The target is an intradiol ring-cleavage dioxygenase domain-containing protein from the Bacteroidota/Chlorobiota group. Its binding site consisted mostly of loops, rich in aromatic and polar side chains, with a small contribution from strands. The binder was a 63-residue miniprotein.

Target sequence: MSITESQDLPPSGKPPAAISWMTKLVSDDEAGEPLIVTGTVYAPDGKKPLEGVVMYVYQTDASGVYNRTDRSWQRPRLRGWVKTDAGGRYEIHTIKPGSYPGSKNPAHIHATVTLPGGVERWIDEFLFDGDPFLSEMDRAQANEGDFSNVMRIHRGVDGILRCVRNIKLNAK

Starting binder: MKLIPAILNYEPGKLPADGYLWKDDDGKLHARDTYTGKTFELTEEQIEYLKKEYPELYEEVTK

Computed backbone of the complex, before any changes:
């Protein structure tokens, strides 16, 4: 079977002309548990923060659905872009996504990164420690290393869930 | 052959929520589930679901 060069391209579309280090994926009226995800993107050495990295993210709503009224197969309703600041930082304001209804897939946020002048590439999904659908391997990773994609969840006194994910880019 | 990336609402027994769809050289339709990595030929029921719920995607895949 012959497979075209487009087989692994993310369906992110064209980014906005101006992209901030912070984005909000949801209106204030969106159902679900408010969530803020923060972190720093690092060069492959895991030490140098990288400015100007564009990250595209998308997720389901709290019920595990991408699009309720529009049967779009290209543009999830809850999606957005961030561009890392001078310190390599990003911040995403959203709600905790639901797992797909009737599945055993953990709740997750999909992501790509694009370096300045580079091509868009997938990174591992954002996952949530304590999710009942996490594999045993994923659960073990929540307590290992500075760059795990399985995020601990901290609920603030304000009721907002907060997660941190630092990202180390691959060398190539 | 062109793999079409698709983001669909999940329904058990239908198509992958995150995957790729394509038509092979014999005209048969296939999907790859990005979570499991598994590839499979679509059944007649899955093709009818695709036509009904995502007609523009069906046309893009079969084009």
């Amino acid at each position: 079977m012959s497979i075209t060069e487009s087989q692994d391209l993310p369906p992110s579309g064209k980014p906005p002309a101006a992209i901030s280090w912070m984005t909000k994926l949801v209106s204030d009226d969106e159902a679900g548990e408010p969530l803020i995800v923060t972190g720093t993107v690092y060069a492959p050495d895991g030490k140098k923060p990288l400015e100007g990295v564009v990250m595209y993210v998308y997720q389901t709503d709290a019920s595990g659905v991408y699009n309720r009224t529009d049967r779009s197969w290209q543009r999830p309703r809850l999606r957005g872009w961030v561009k890392t600041d001078a310190g390599g930082r990003y911040e995403i304001h959203t709600i905790k996504p639901g797992s797909y209804p009737g599945s055993k897939n953990p709740a997750h946020i999909h992501a790509t990164v694009t370096l300045p002048g580079g091509v868009e590439r997938w990174i591992d999904e954002f996952l949530f420690d304590g999710d009942p659908f996490l594999s045993e391997m994923d659960r073990a990773q929540a307590n290992e290393g500075d760059f795990s994609n399985v995020m601990r969840i901290h609920r603030g006194v304000d009721g907002i869930l907060r997660c941190v994910r630092n990202i180390k880019l691959n060398a190539k | 052959m062109k793999l079409i990336p698709a983001i669909l609402n999940y329904e058990p027994g239908k198509l992958p929520a995150d995957g790729y769809l394509w038509k092979d050289d014999d005209g048969k339709l296939h999907a790859r589930d990005t979570y499991t990595g598994k590839t499979f030929e679509l059944t007649e029921e899955q093709i009818e679901y695709l036509k009904k719920e995502y007609p523009e995607l069906y046309e893009e895949v079969t084009k």

All structures and effects on binding described here were computed, and however plausible, none was measured. Each design added binder substitutions to the working design, the best so far, and was compared with it.

## Design 1

The substitution p.Glu48Asn replaced a residue in the first helix that had no steady target contact. It was predicted to be neutral. Asn48 made no lasting contact either, which probably explained the indifference, and the starting binder remained the working design.

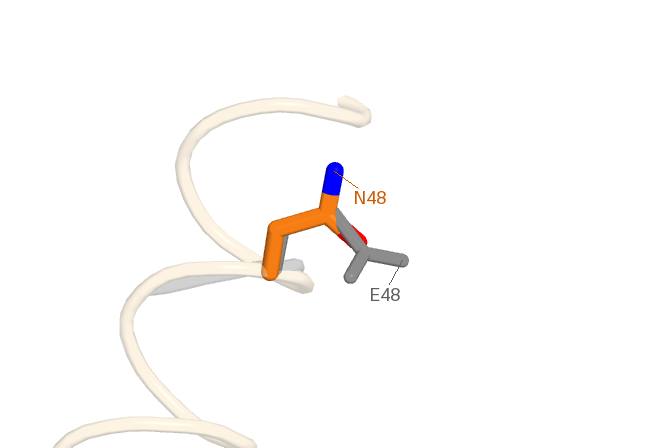
Close-up of p.Glu48Asn with no target residue near enough to draw; in the close-ups, old side chains are gray, new ones orange and target residues blue. In every panel, a dashed line is a polar contact in that particular model; the text follows the consensus of the predictions, so the two can differ.

## Design 2

This design combined p.Asn9Asp, p.Glu11Val, p.Tyr35Leu and p.Glu48Asn. Asn9 had hydrogen-bonded to the backbone of target Tyr66 and Asn67, Glu11 had formed a salt bridge with target Arg71, Tyr35 had rested on target Asn105 and Pro106, and Glu48 had been free. The result was a predicted gain, and all four were carried forward.

Asp9 added a bond to the backbone of target Arg68, while Leu35 settled against target Asn105, His108, His110 and Glu125. Val11 gave up the salt bridge. A carboxylate suits a loop offering backbone NH groups, and leucine may have fitted the histidine patch better, but neither was tested alone.

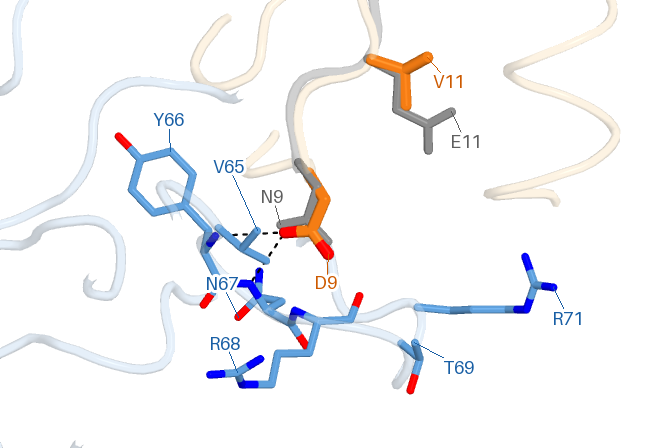
p.Asn9Asp and p.Glu11Val with target Val65 to Thr69 and Arg71.

## Design 3

Next came p.Tyr20Phe and p.Leu35Pro. Tyr20 had lain against target Asp8 and Leu9, bonding to the latter's backbone, and Leu35 had covered the histidine patch. Together they were predicted to be strongly deleterious. Phe20 kept the packing but, lacking a hydroxyl, lost the bond, and Pro35 only grazed target His110. Either loss could have been responsible.

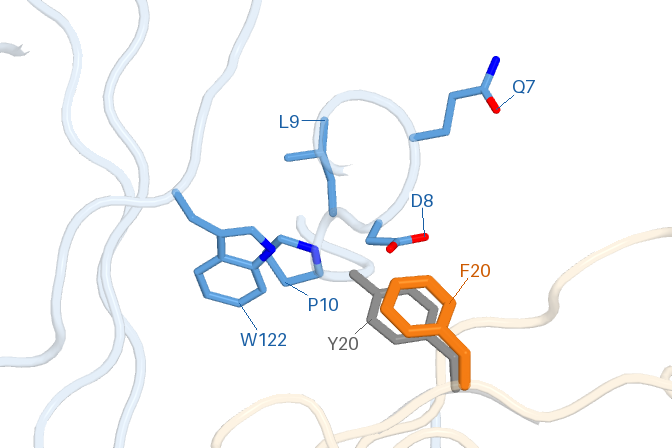
p.Tyr20Phe with target Gln7 to Pro10 and Trp122.

## Design 4

Here p.Thr34Val, p.Leu35Phe, p.Tyr54Arg and p.Leu57Met were combined. Thr34 had touched target His110 and Trp122, beside the patch under Leu35. Tyr54 had contacted target Arg71 and Trp73, and Leu57 the same tryptophan. A large predicted loss followed, with no reliable binding pose. Disturbing two contact areas at once may have been too much, but no individual cause could be identified.

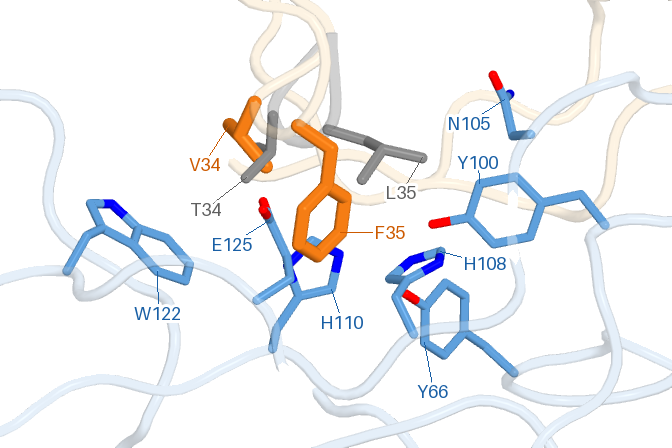
p.Leu35Phe and p.Thr34Val laid onto the earlier pose, near target His108, His110, Trp122 and Glu125.

## Design 5

The substitutions p.Gly19Pro and p.Asp33Glu changed strand residues that made no steady contact with the target. The pair was predicted to be beneficial and joined the working design.

Neither new side chain engaged the target, so direct contacts did not explain the gain. Elsewhere, binder Met1 and Leu3 formed backbone hydrogen bonds with target Gln7, while binder Ile4 left target Trp73. Proline may have stiffened the stretch between binder Asp18 and Tyr20, although its effect was not isolated.

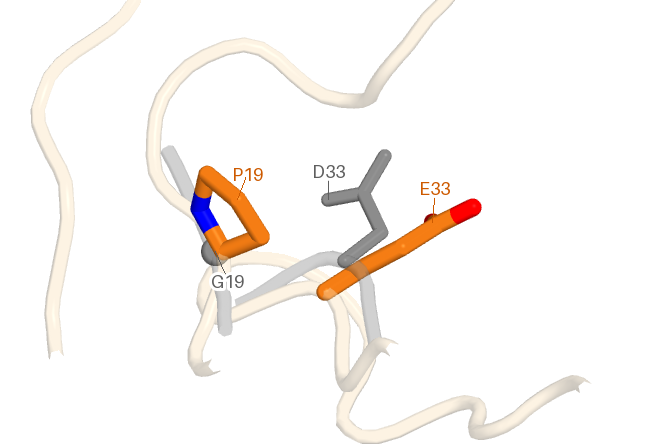
p.Gly19Pro and p.Asp33Glu, with no target residue close enough to draw.

## Design 6

This design paired p.Leu3Asn with p.Leu35His. Leu3 had packed against target Ser6 and Asp8 and made backbone bonds with target Gln7 and Leu9, while Leu35 had occupied the histidine patch. The outcome was a predicted loss. Asn3 disengaged, and His35 bonded to target His110 and touched Trp122 but left the rest of the patch. The new bond apparently did not repay the lost contacts.

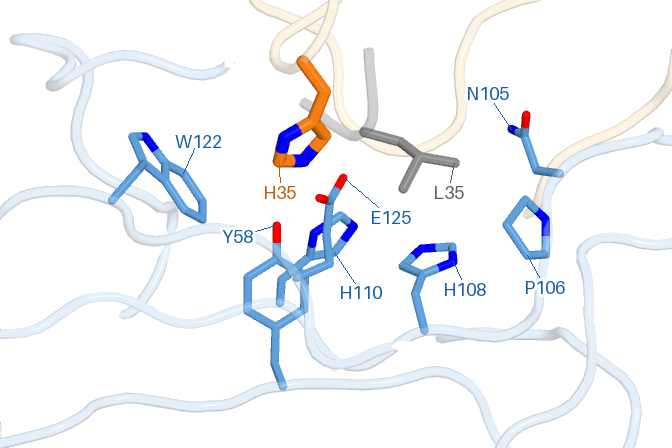
p.Leu35His with target Asn105, His108, His110, Trp122 and Glu125.

## Design 7

On its own, p.Arg32Val replaced the salt-bridge partner of target Asp8. It was predicted to be strongly deleterious. Val32 merely brushed target Ile3, the binder shifted, and its N-terminal backbone bonds disappeared. The long, positive arginine had probably anchored the target's N-terminal segment, which a short, uncharged side chain could not do.

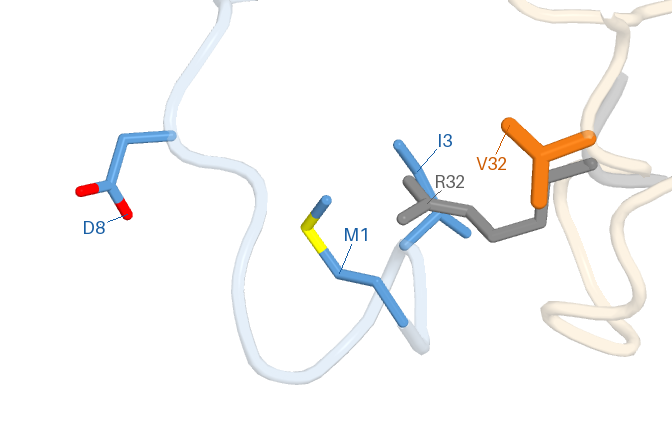
p.Arg32Val with target Met1, Ile3 and Asp8.

## Design 8

The set comprised p.Ile7Val, p.Glu33Asp, p.Leu35Arg and p.Asn48Glu. Ile7 had nestled among target Tyr58, Tyr66, Arg75 and Pro76, with a backbone bond to target Trp73. Leu35 had sat on the histidines, and Glu33 and Asn48 had no steady partners. The set was predicted to be deleterious.

The smaller Val7 lost target Arg75, and Arg35 formed a salt bridge with target Glu125 but left both histidines. Reduced packing may have outweighed the new charge pair.

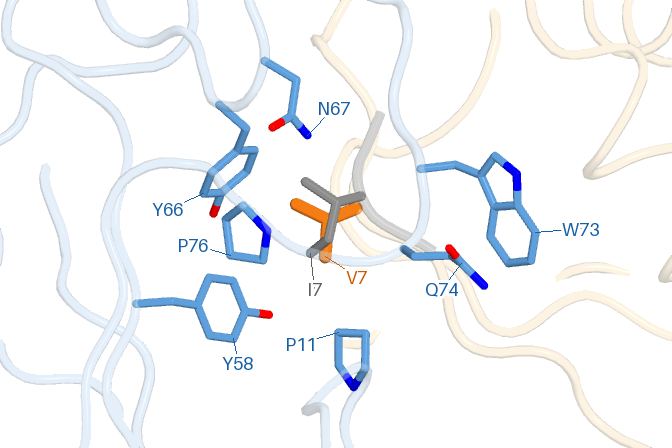
p.Ile7Val with target Tyr58, Tyr66, Asn67, Trp73 and Pro76.

## Design 9

This design introduced p.Ala6Ile, p.Ile7His, p.Arg32Lys and p.Tyr54Asp. Ala6 had skimmed target Trp73, Ile7 had filled its aromatic pocket, Arg32 had paired with target Asp8, and Tyr54 had contacted target Arg71 and Trp73. The predicted loss was large.

The binder moved, and although Ile6 packed against target Trp73, His7 lost the backbone bond there and Asp54 scarcely reached the target. Lys32 formed no salt bridge, hinting that charge alone could not replace arginine, though the other substitutions confounded this.

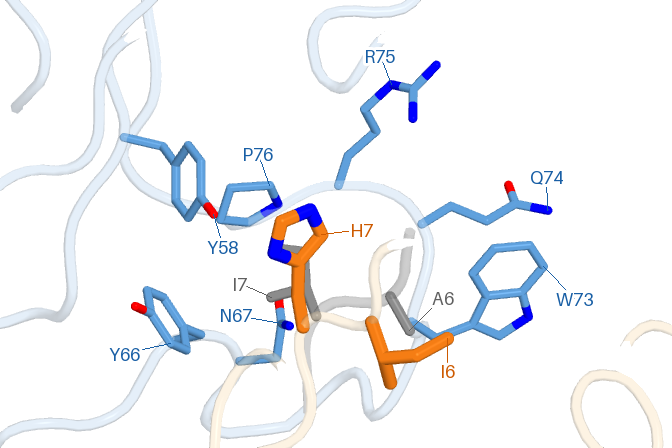
p.Ile7His and p.Ala6Ile with target Tyr58, Tyr66 and Trp73 to Pro76.

## Design 10

Here the substitutions were p.Asp9His, p.Pro12Thr, p.Tyr20Asn and p.Glu60Met. Asp9 had gripped the backbone of target Tyr66 to Arg68, and Pro12 and Glu60 had touched target Gly102 and Trp73, respectively. Tyr20 had contacted target Asp8, Leu9 and Trp122. The combination was predicted to be strongly deleterious, and no convincing complex emerged. Removing the hydrogen-bonding side chains at both 9 and 20 was a plausible cause.

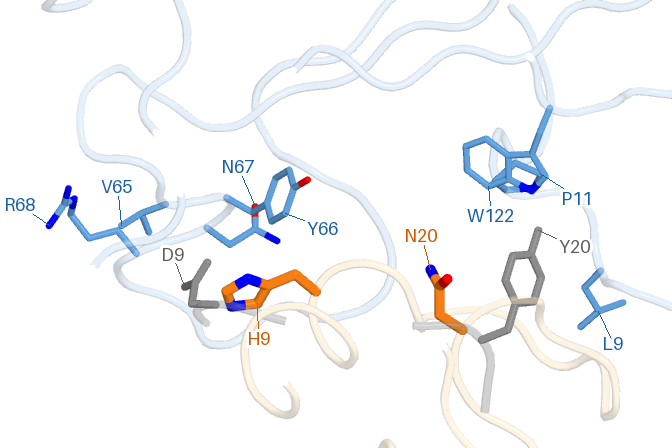
p.Asp9His and p.Tyr20Asn laid onto the earlier pose, near target Leu9, Val65 to Arg68 and Trp122.

## Design 11

The lone substitution p.Tyr20Gln replaced a residue that had packed against target Asp8 and Trp122 and bonded to that tryptophan and the target Leu9 backbone. It gave a predicted loss. Gln20 retained only a faint touch on target Asp8, and the binder's N-terminal backbone bonds went too. A flexible amide apparently could not match a rigid ring that both packed and positioned a hydroxyl.

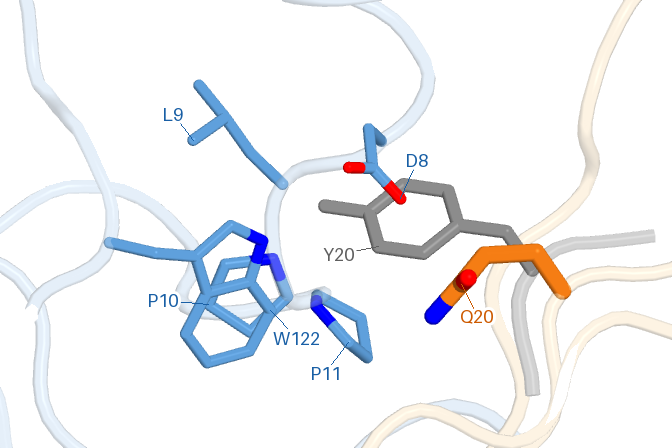
p.Tyr20Gln with target Asp8 to Pro11 and Trp122.

## Design 12

This design brought together p.Tyr20Phe, p.Leu35Phe, p.Glu53Ser and p.Glu56Met. Tyr20 had bridged target Asp8, Leu9 and Trp122, and Leu35 had covered the histidines. Glu53 had formed a salt bridge with target Arg71, and Glu56 had grazed target Trp73. A large loss was predicted.

Phe20 kept only target Asp8, Phe35 hardly met target Glu125, Ser53 lost contact, and Met56 remained marginal. The results suggested that hydrophobicity alone was insufficient at 20 and 35.

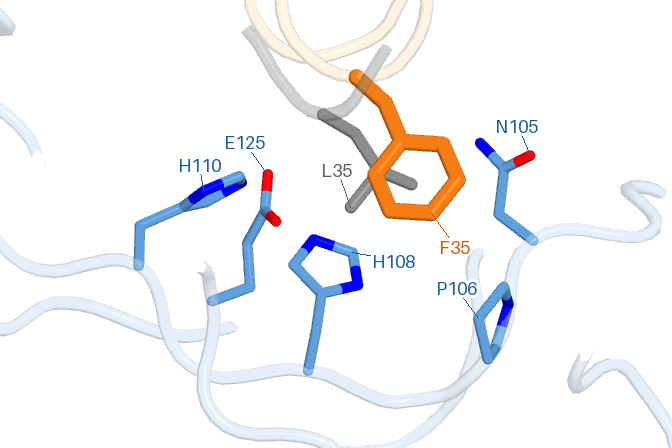
p.Leu35Phe with target Asn105, Pro106, His108, His110 and Glu125.

## Design 13

The neighbouring substitutions p.Thr34Glu and p.Leu35Ser altered the loop that had spanned target Asn105, His108, His110, Trp122 and Glu125. They were predicted to be strongly deleterious. Glu34 only brushed target Trp122 and Ser35 made no steady contact. Serine was probably too small, and glutamate may have been unwelcome near target Glu125.

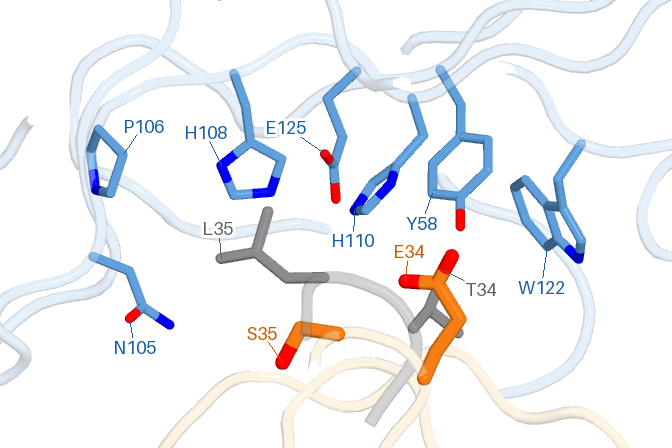
p.Leu35Ser and p.Thr34Glu with target Asn105, His108, His110, Trp122 and Glu125.

## Design 14

The substitutions were p.Lys2Leu, p.Leu8Met, p.Tyr20Lys and p.Glu53Ser. Lys2 had leaned on target Leu9, and Leu8 had lightly touched target Tyr66 and Trp73. Tyr20 had held target Asp8, Leu9 and Trp122, and Glu53 had paired with target Arg71. The design showed a large predicted loss and had no dependable pose. Losing Tyr20 probably contributed, given design 11.

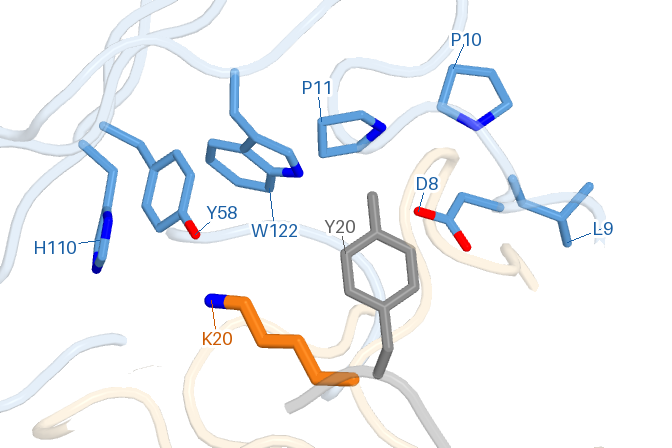
p.Tyr20Lys laid onto the earlier pose, near target Asp8, Leu9 and Trp122.

## Design 15

Next, p.Ile7Val accompanied p.Tyr20Ile. Ile7 had sat among target Tyr58, Tyr66, Arg75 and Pro76, and Tyr20 between target Asp8, Leu9 and Trp122. The pair was predicted to be deleterious. Val7 kept most contacts, exchanging target Arg75 for Pro11, whereas Ile20 touched only target Asp8 and made no hydrogen bonds. Position 20 therefore seemed the likelier cause.

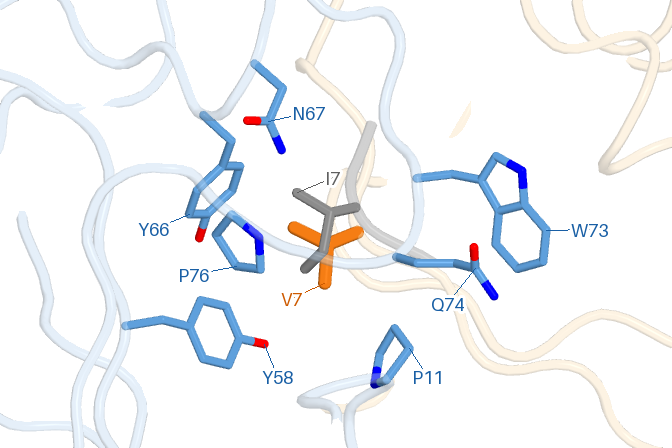
p.Ile7Val with target Pro11, Tyr58, Tyr66, Trp73 and Pro76.

## Design 16

With p.Asp9Asn and p.Leu35Tyr, two starting residues returned. Asp9 had bonded to the backbone of target Tyr66 to Arg68, and Leu35 had packed on the histidine patch. The result was a predicted loss. Asn9 missed target Arg68, and Tyr35 left the histidines, touching target Glu125 and bonding to Asp138. This supported a role for Asp9, Leu35 or both in the gain of design 2.

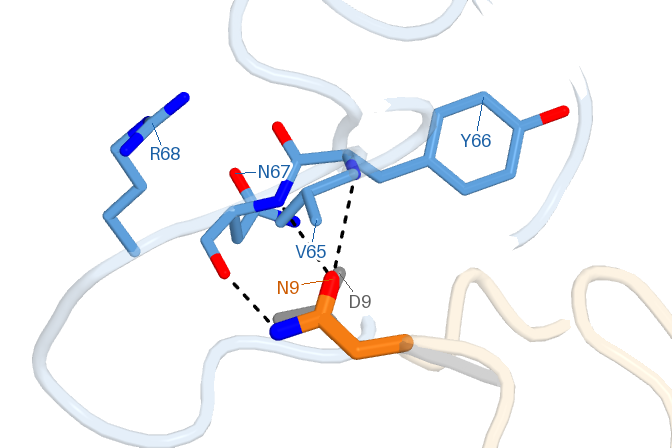
p.Asp9Asn with target Val65 to Arg68.

## Design 17

The substitution p.Glu53Leu replaced the helix residue that had formed a salt bridge with target Arg71. It was predicted to be beneficial and was kept. Leu53 packed against that arginine instead. Exposed salt bridges often contribute little because water competes for the charges, so nonpolar contact with the arginine's long side chain may have been worth more.

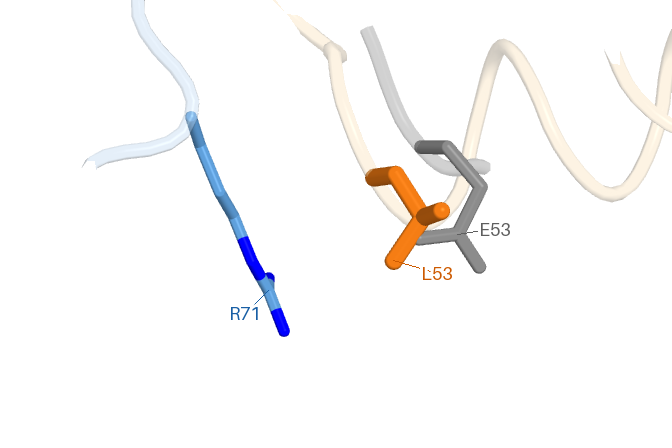
p.Glu53Leu with target Arg71.

## What the target favored

Design 17 was the best overall, with a confidently modelled interface and a large predicted gain over the start. It carried p.Asn9Asp, p.Glu11Val, p.Gly19Pro, p.Asp33Glu, p.Tyr35Leu, p.Glu48Asn and p.Glu53Leu.

Final binder: MKLIPAILDYVPGKLPADPYLWKDDDGKLHARETLTGKTFELTEEQINYLKKLYPELYEEVTK

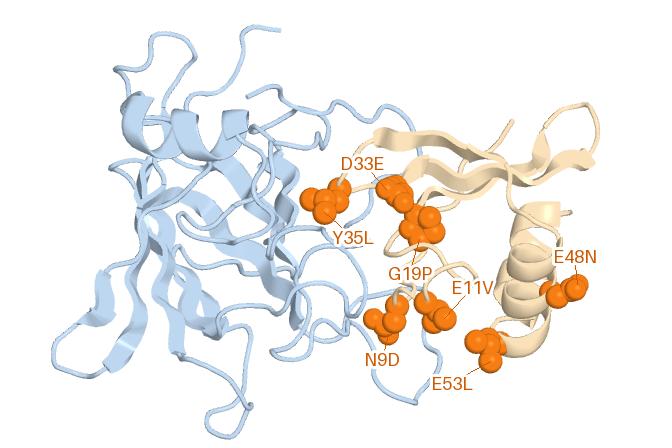
The final complex, with the target pale blue, the binder pale orange and side chains that differ from the start as orange spheres.

Single substitutions gave the clearest guidance. The predictions favored binder Arg32 for its salt bridge to target Asp8, Tyr20 for its ring and hydroxyl near target Leu9 and Trp122, and leucine over glutamate at 53 against target Arg71.

Combined substitutions pointed, less firmly, to binder Ile7 in the aromatic pocket, Asp9 against the target loop backbone, and compact Thr34 and Leu35 at the histidine patch. Binder Tyr54 and Leu57 covered target Trp73, and Pro19 and Glu33 helped as a pair without direct contact. Binder Asp18, never varied, bonded to target Tyr58, Tyr66 and His110.

The predictions argued against replacing Tyr20 or Arg32, against aromatic, polar or proline residues at 35, and against trading established packing for an isolated polar contact.